Nanobody mutants against a Dysgonomonas LytTR-type domain

The target is an HTH LytTR-type domain-containing protein from Dysgonomonas.

Target sequence: MRNIDNEVLYIIPALFVRTGKTVKYIPFDQILYLKAEGSYTTIVFCNQTKEHLSSLTLGQIEQKMKCPFIPRVHRSYMVNLKQVTGLVGNAMKVGKEIIPIGRSYRHILESFIII

Starting nanobody, numbered sequentially along the chain: QVQLQESGGGLVQPGSSLRLSCAASGFTFSKYAMHWVRQAPGKGPEWVSIILRSGGNTNYATSVKGRFSISRDNPSKTLYLQMNSLRPEDSAVYYCARDVGEDDDDDEIFVVILYRGQGTQVTVSS

All structures and effects on binding here are a prediction model's presumably reasonable guesses, and none is measured.

1. What does Asn59Tyr + Ile109Trp do to the nanobody? Asn59 in CDR2 hydrogen-bonds to the backbone of target Val23, and Ile109 in CDR3 nestles among target Leu15, Val17, Leu56, Ile61 and Lys64. In silico the mutant underperforms the starting sequence, which remains the working design. No reliable complex emerges, perhaps because the rings are too bulky for these sites.

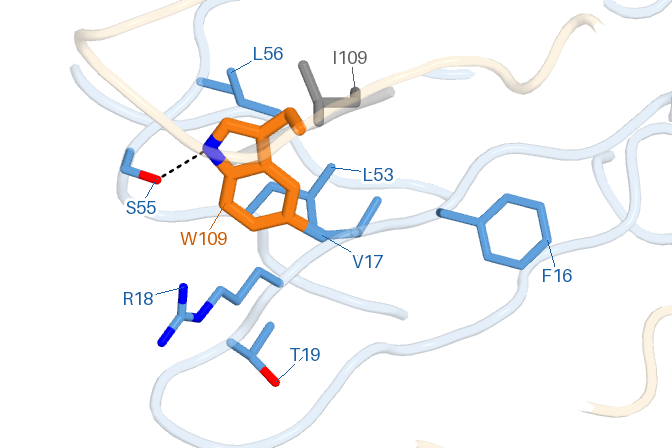
Ile109Trp near target Val17 and Leu56, with the old side chain gray, the new one orange and target residues blue. These views use one predicted model apiece and draw its polar contacts as dashes; a bond that most other predictions lack is treated as absent in the text.

2. How does Asp103Tyr + Asp104Ser fare in CDR3? Both aspartates engage target Arg18, the first by a salt bridge and the second through its backbone. This mutant underperforms in silico. Its placement is uncertain, but removing negative charge beside an arginine is a plausible cost.

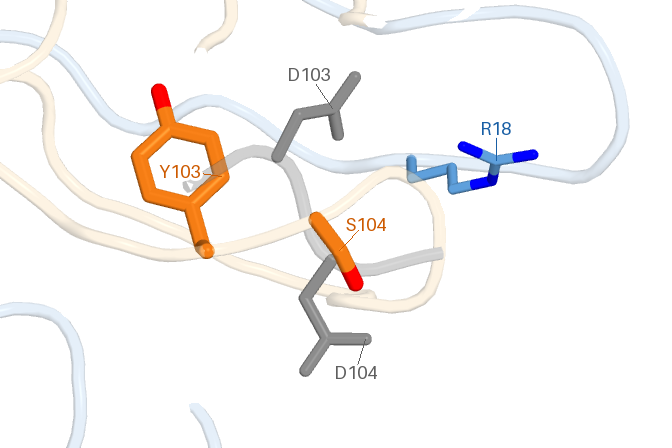
Asp103Tyr + Asp104Ser beside target Arg18.

3. What comes of Asn57Phe + Glu108Trp + Phe110Met? Asn57 in CDR2 hydrogen-bonds to the backbone of target Lys21, while CDR3's Glu108 and Phe110 pair backbones with target Arg18 and Phe16 and touch Leu56 and Phe16, respectively. Together the changes underperform in silico. Without a trustworthy pose, the contacts cannot explain why.

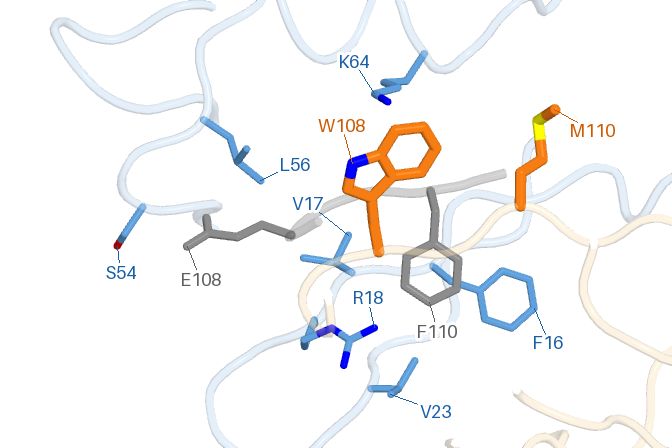
Glu108Trp + Phe110Met laid onto the earlier design's pose, near target Phe16, Arg18 and Leu56.

4. What about Ile50Phe + Ile109Met + Ile113Trp? Ile50 in CDR2 touches target Phe16 and Val23; in CDR3, Ile109 meets the target's Leu15 patch, and Ile113 its Leu9 and Ile11. The working design outperforms this mutant in silico. The new contacts are unclear, but since all three residues stay hydrophobic, shape may be the difficulty.

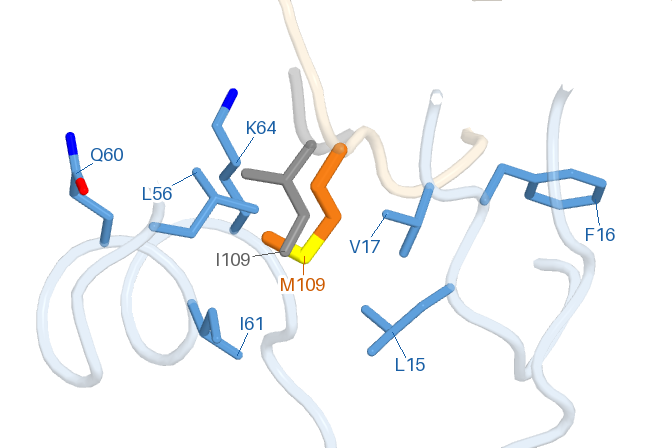
Ile109Met among target Leu15, Val17, Leu56 and Ile61.

5. How does Gly56Leu + Phe110Tyr + Val112Ala compare? Gly56 in CDR2 grazes target Lys21, while CDR3's Phe110 and Val112 lie against target Phe16 and pair backbones with Phe16 and Ile12, respectively. The mutant outperforms in silico and becomes the working design. Those contacts persist, and binder Val111 now reaches target Phe28. A smaller residue at 112 may let the strand settle, though no change is tested alone.

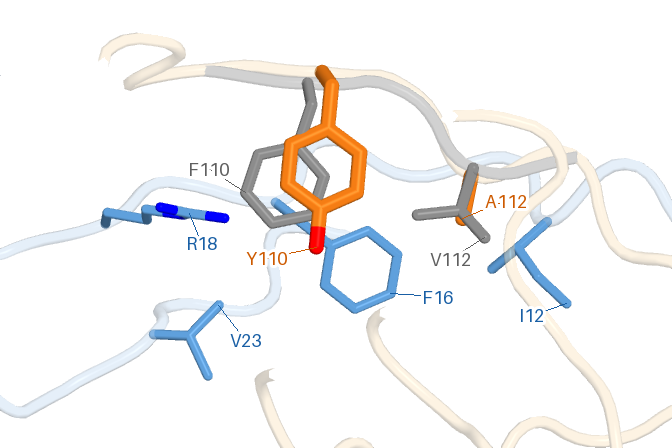
Phe110Tyr + Val112Ala beside target Ile12, Phe16 and Arg18.

6. What follows from Leu52Asp + Leu114Phe? Leu52 in CDR2 leans on target Arg18; Leu114 in CDR3 touches target Ile12 and pairs backbones with Tyr10. In silico, the mutant underperforms by a wide margin. It has no dependable pose, so lost hydrophobic contact at 52 and crowding at 114 are only possibilities.

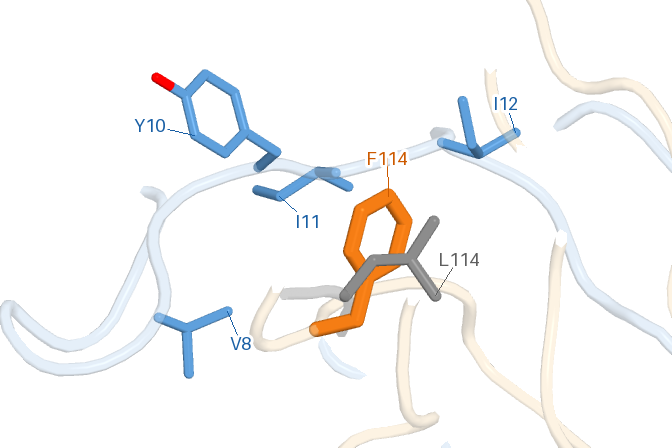
Leu114Phe near target Tyr10 and Ile12.

7. What happens with Leu52Met + Val111Thr? Leu52 rests against target Arg18, and Val111 in CDR3 against target Phe28 and Met65. The pair underperforms in silico. Met52 only brushes Arg18, and framework Gln39 and Arg116 lose their hydrogen bonds to target Tyr10. Thr111 keeps its neighbors, but its hydroxyl probably suits their nonpolar surface poorly.

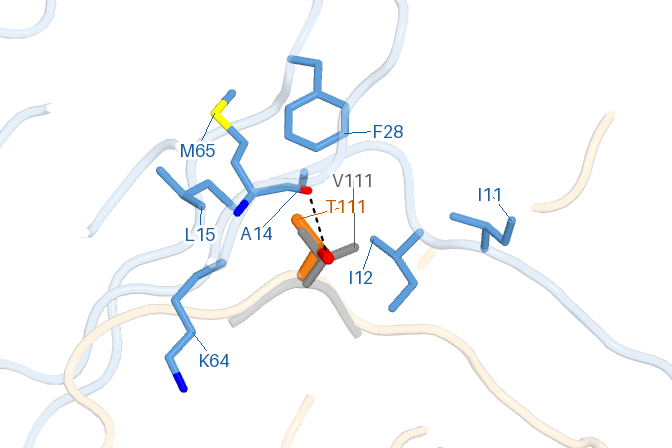
Val111Thr beside target Phe28 and Met65.

8. Where does Ala112Ser + Leu114Trp + Tyr115Ile lead? These CDR3 residues line target Leu9, Tyr10, Ile12 and Phe16. The result underperforms in silico. Trp114 spreads over target Tyr10 to Ile12, but Ser112 leaves Phe16, Ile115 trades Leu9 for Ile4, and framework Val37 and Gln39 lose Tyr10. The large ring may gain its contacts at the framework's expense.

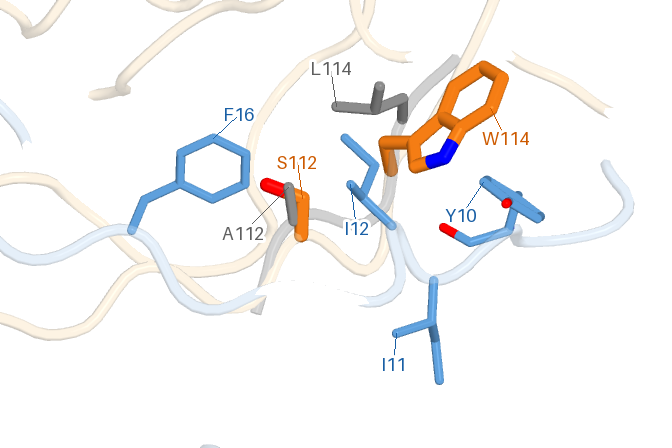
Ala112Ser + Leu114Trp near target Tyr10, Ile12 and Phe16.

9. What does shortening two CDR3 side chains with Glu108Asp + Ile109Val do? Glu108 pairs backbones with target Arg18, and Ile109 occupies the target's Leu15 patch. This mutant outperforms the working design in silico and replaces it. Asp108 adds a salt bridge to target Lys64, Val109 still meets Leu15, Val17 and Leu56, and binder Asp107 hydrogen-bonds to the backbone of target Gly20. The new polar contacts plausibly outweigh the reduced packing.

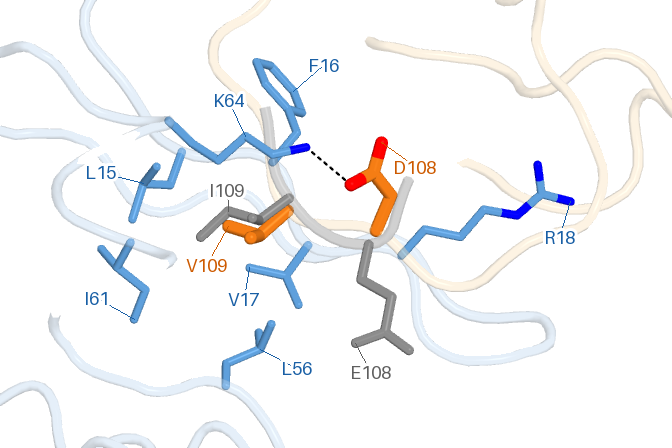
Glu108Asp + Ile109Val among target Leu15, Arg18, Leu56 and Lys64.

10. How does Leu52Tyr + Asp104Glu + Leu114Ile turn out? Leu52 touches target Arg18 and Val23, Asp104's backbone bonds to Arg18, and Leu114 lies along target Tyr10 and Ile12. It underperforms heavily in silico. No convincing pose is found, leaving the cause unresolved.

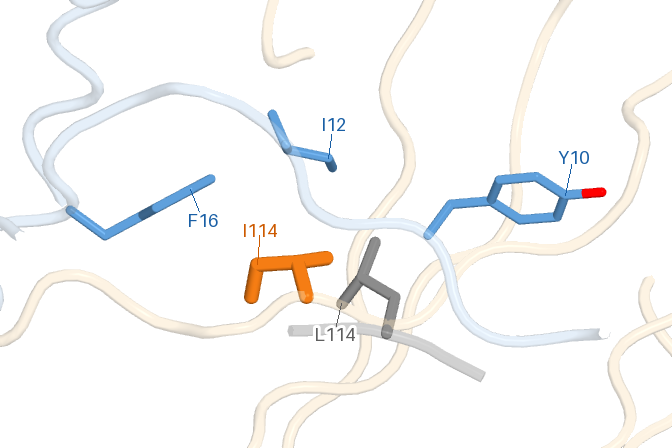
Leu114Ile beside target Tyr10, Ile12 and Phe16.

11. What is the effect of Arg98Gly + Asp104Ile in CDR3? Arg98 makes no lasting target contact, while Asp104's backbone bonds to target Arg18. In silico, the mutant underperforms. Binder Asp105 takes over that backbone bond, but Asp103 loses its salt bridge to Arg18, suggesting a less favorable arrangement of the acidic loop.

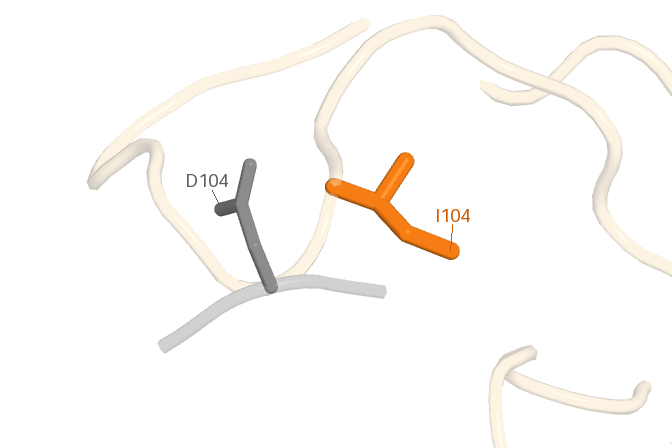
Asp104Ile, with the old binder laid onto the new pose and no target residue close enough to draw.

12. And Leu52Gln + Val100Asp? Leu52 covers target Arg18 and Val23, and Val100 in CDR3 skims target Leu9. These changes underperform in silico. Gln52 retains only Val23, Asp100 finds no steady partner, and binder Val111 loses target Phe28. The added polarity seems to sacrifice packing without supplying new bonds.

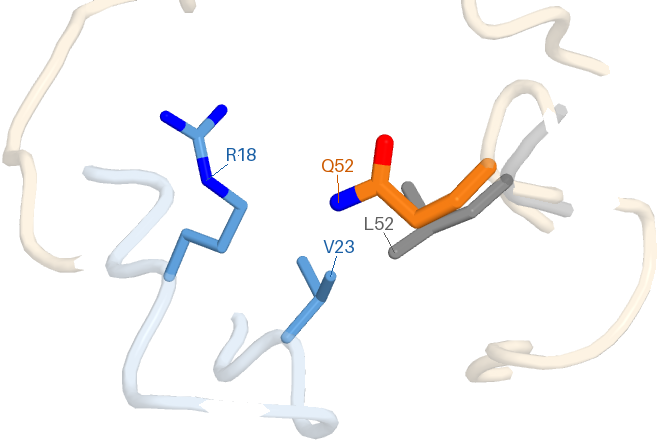
Leu52Gln near target Arg18 and Val23.

13. What does Asn57Asp + Val111Leu bring? Asn57 bonds to the backbone of target Lys21, and Val111 sits against target Phe28 and Met65. The working design outperforms it in silico. Asp57 switches to a salt bridge with target Arg18, while Leu111 shifts to target Ile11 and Lys66. The charge pair apparently does not repay the contacts given up.

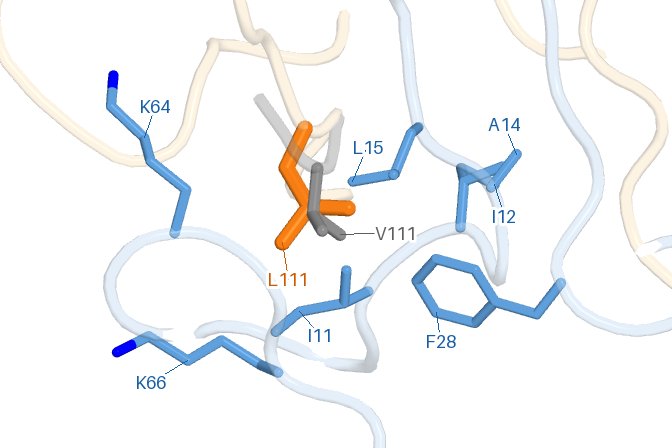
Val111Leu among target Ile11, Phe28 and Lys66.

14. How do the conservative changes Asp104Glu + Ile113Leu fare? Asp104's backbone bonds to target Arg18, and Ile113 touches target Ile11. The mutant underperforms in silico. Glu104 keeps its bond and Leu113 adds target Leu9, but binder Trp47 and Leu114 lose target Ile12, and Val111 loses target Phe28. Small differences in shape may disturb neighboring packing.

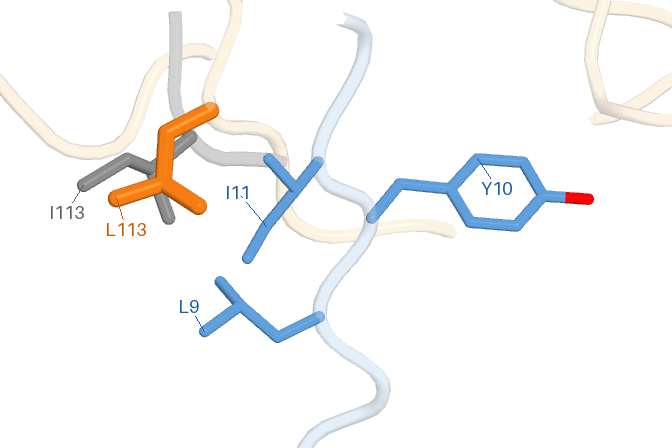
Ile113Leu along target Leu9, Tyr10 and Ile11.

15. What results from Leu52Ser + Asn57Ser + Val100Thr? On the target, Leu52 contacts Arg18 and Val23, Asn57 bonds to Lys21's backbone, and Val100 grazes Leu9. In silico this combination underperforms. Ser52 loses steady contact, Ser57 scarcely reaches Lys21, and binder Ile50 leaves target Phe16. Shrinking both CDR2 residues may leave that loop poorly supported.

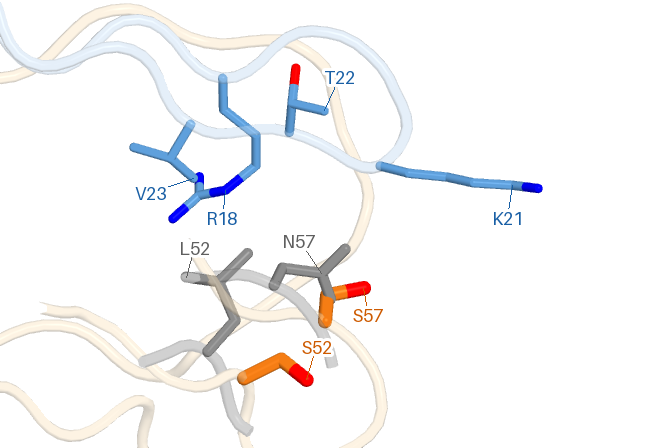
Leu52Ser + Asn57Ser near target Arg18, Lys21 and Val23.

16. What about Asn57Ser + Asp99Glu? Asn57 touches target Lys21 and bonds to its backbone, while Asp99 in CDR3 has no stable target partner. The mutant outperforms in silico and is carried forward as the working design. Ser57 keeps the hydrogen bond, and binder Asp107 and Tyr110 close against target Arg18. Serine may fit here when Leu52 remains, or Glu99, still without a target partner, may help indirectly.

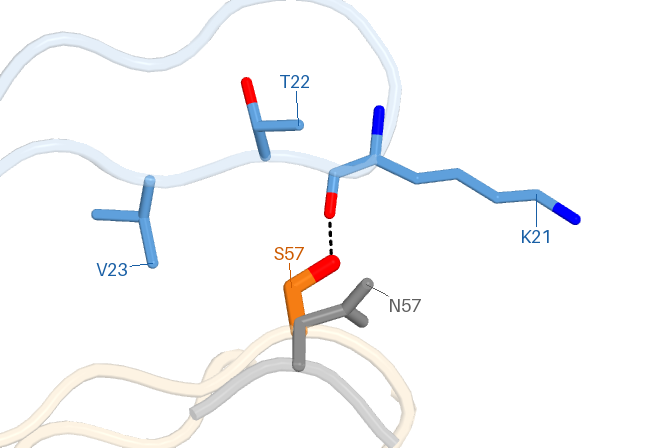
Asn57Ser beside target Lys21, Thr22 and Val23.

17. How does His35Arg + Ser57Glu + Asp107Tyr compare? His35 in CDR1 touches target Phe16, Ser57 bonds to target Lys21, and Asp107 in CDR3 engages target Arg18 through Gly20. The mutant greatly underperforms in silico. Glu57 forms a salt bridge with Arg18, but Arg35 and Tyr107 make only glancing contact, and binder Asp103, Asp105 and Asp108 lose their salt bridges. Disruption of this charged network is a likely cause.

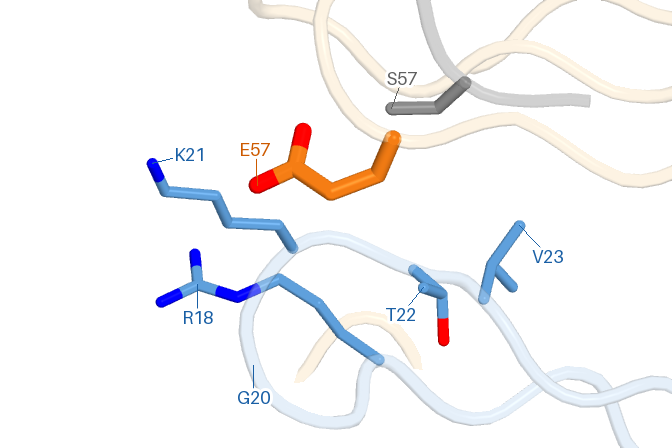
Ser57Glu near target Arg18 and Lys21.

18. What happens with Thr58Ser + Leu114Trp? Thr58 in CDR2 brushes target Val23, while Leu114 touches target Ile12 and pairs backbones with Tyr10. In silico, the pair underperforms severely. Ser58 behaves much as before, but Trp114 loses the backbone bond, and framework Val37 and Gln39 again lose Tyr10. Tryptophan probably crowds this junction.

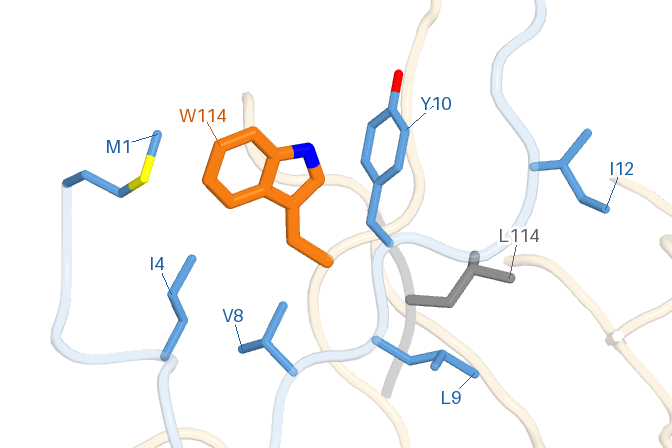
Leu114Trp near target Val8, Leu9, Tyr10 and Ile12.

The best design overall is mutant 16, which far outperforms the start in silico and has a confidently predicted interface. It carries Gly56Leu + Asn57Ser + Asp99Glu + Glu108Asp + Ile109Val + Phe110Tyr + Val112Ala.

Final sequence: QVQLQESGGGLVQPGSSLRLSCAASGFTFSKYAMHWVRQAPGKGPEWVSIILRSGLSTNYATSVKGRFSISRDNPSKTLYLQMNSLRPEDSAVYYCAREVGEDDDDDDVYVAILYRGQGTQVTVSS

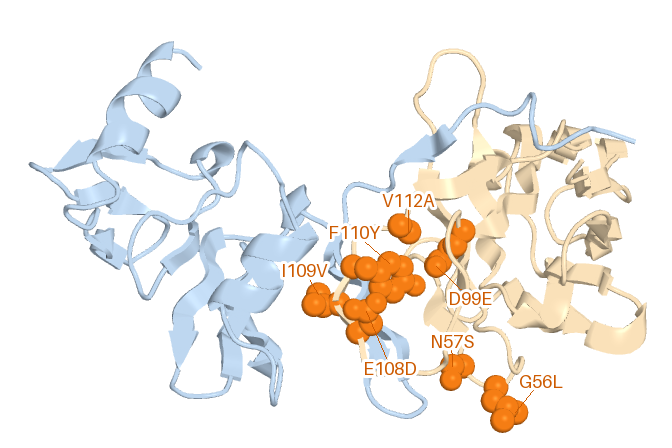
The whole final complex, with the target pale blue, the binder pale orange and side chains that differ from the start as orange spheres.

The predictions favor a CDR3 that runs alongside the target as a strand, with binder positions 108, 110, 112 and 114 pairing backbones with target Arg18, Phe16, Ile12 and Tyr10. The favored side chains are an aromatic at 110, a small one at 112, and compact hydrophobics elsewhere: Val109 against target Leu15 and Leu56, Val111 against Phe28 and Met65, Ile113 against Ile11, and Leu114 against Ile12. Binder aspartates 103, 105 and 107 gather around target Arg18, and Asp108 pairs with target Lys64.

Beyond CDR3, the predictions favor keeping binder His35, Trp47 and Ile50 around target Phe16, and Val37, Gln39, Pro45 and Arg116 around target Tyr10. CDR2 does best with leucine at 52 and small, neutral residues at 57 and 59 that hydrogen-bond to the target backbone. The predictions disfavor large rings at 109, 113 or 114, replacing Leu52, and stripping charge from the acidic loop, although every mutant combines changes, so each single-position preference remains an inference.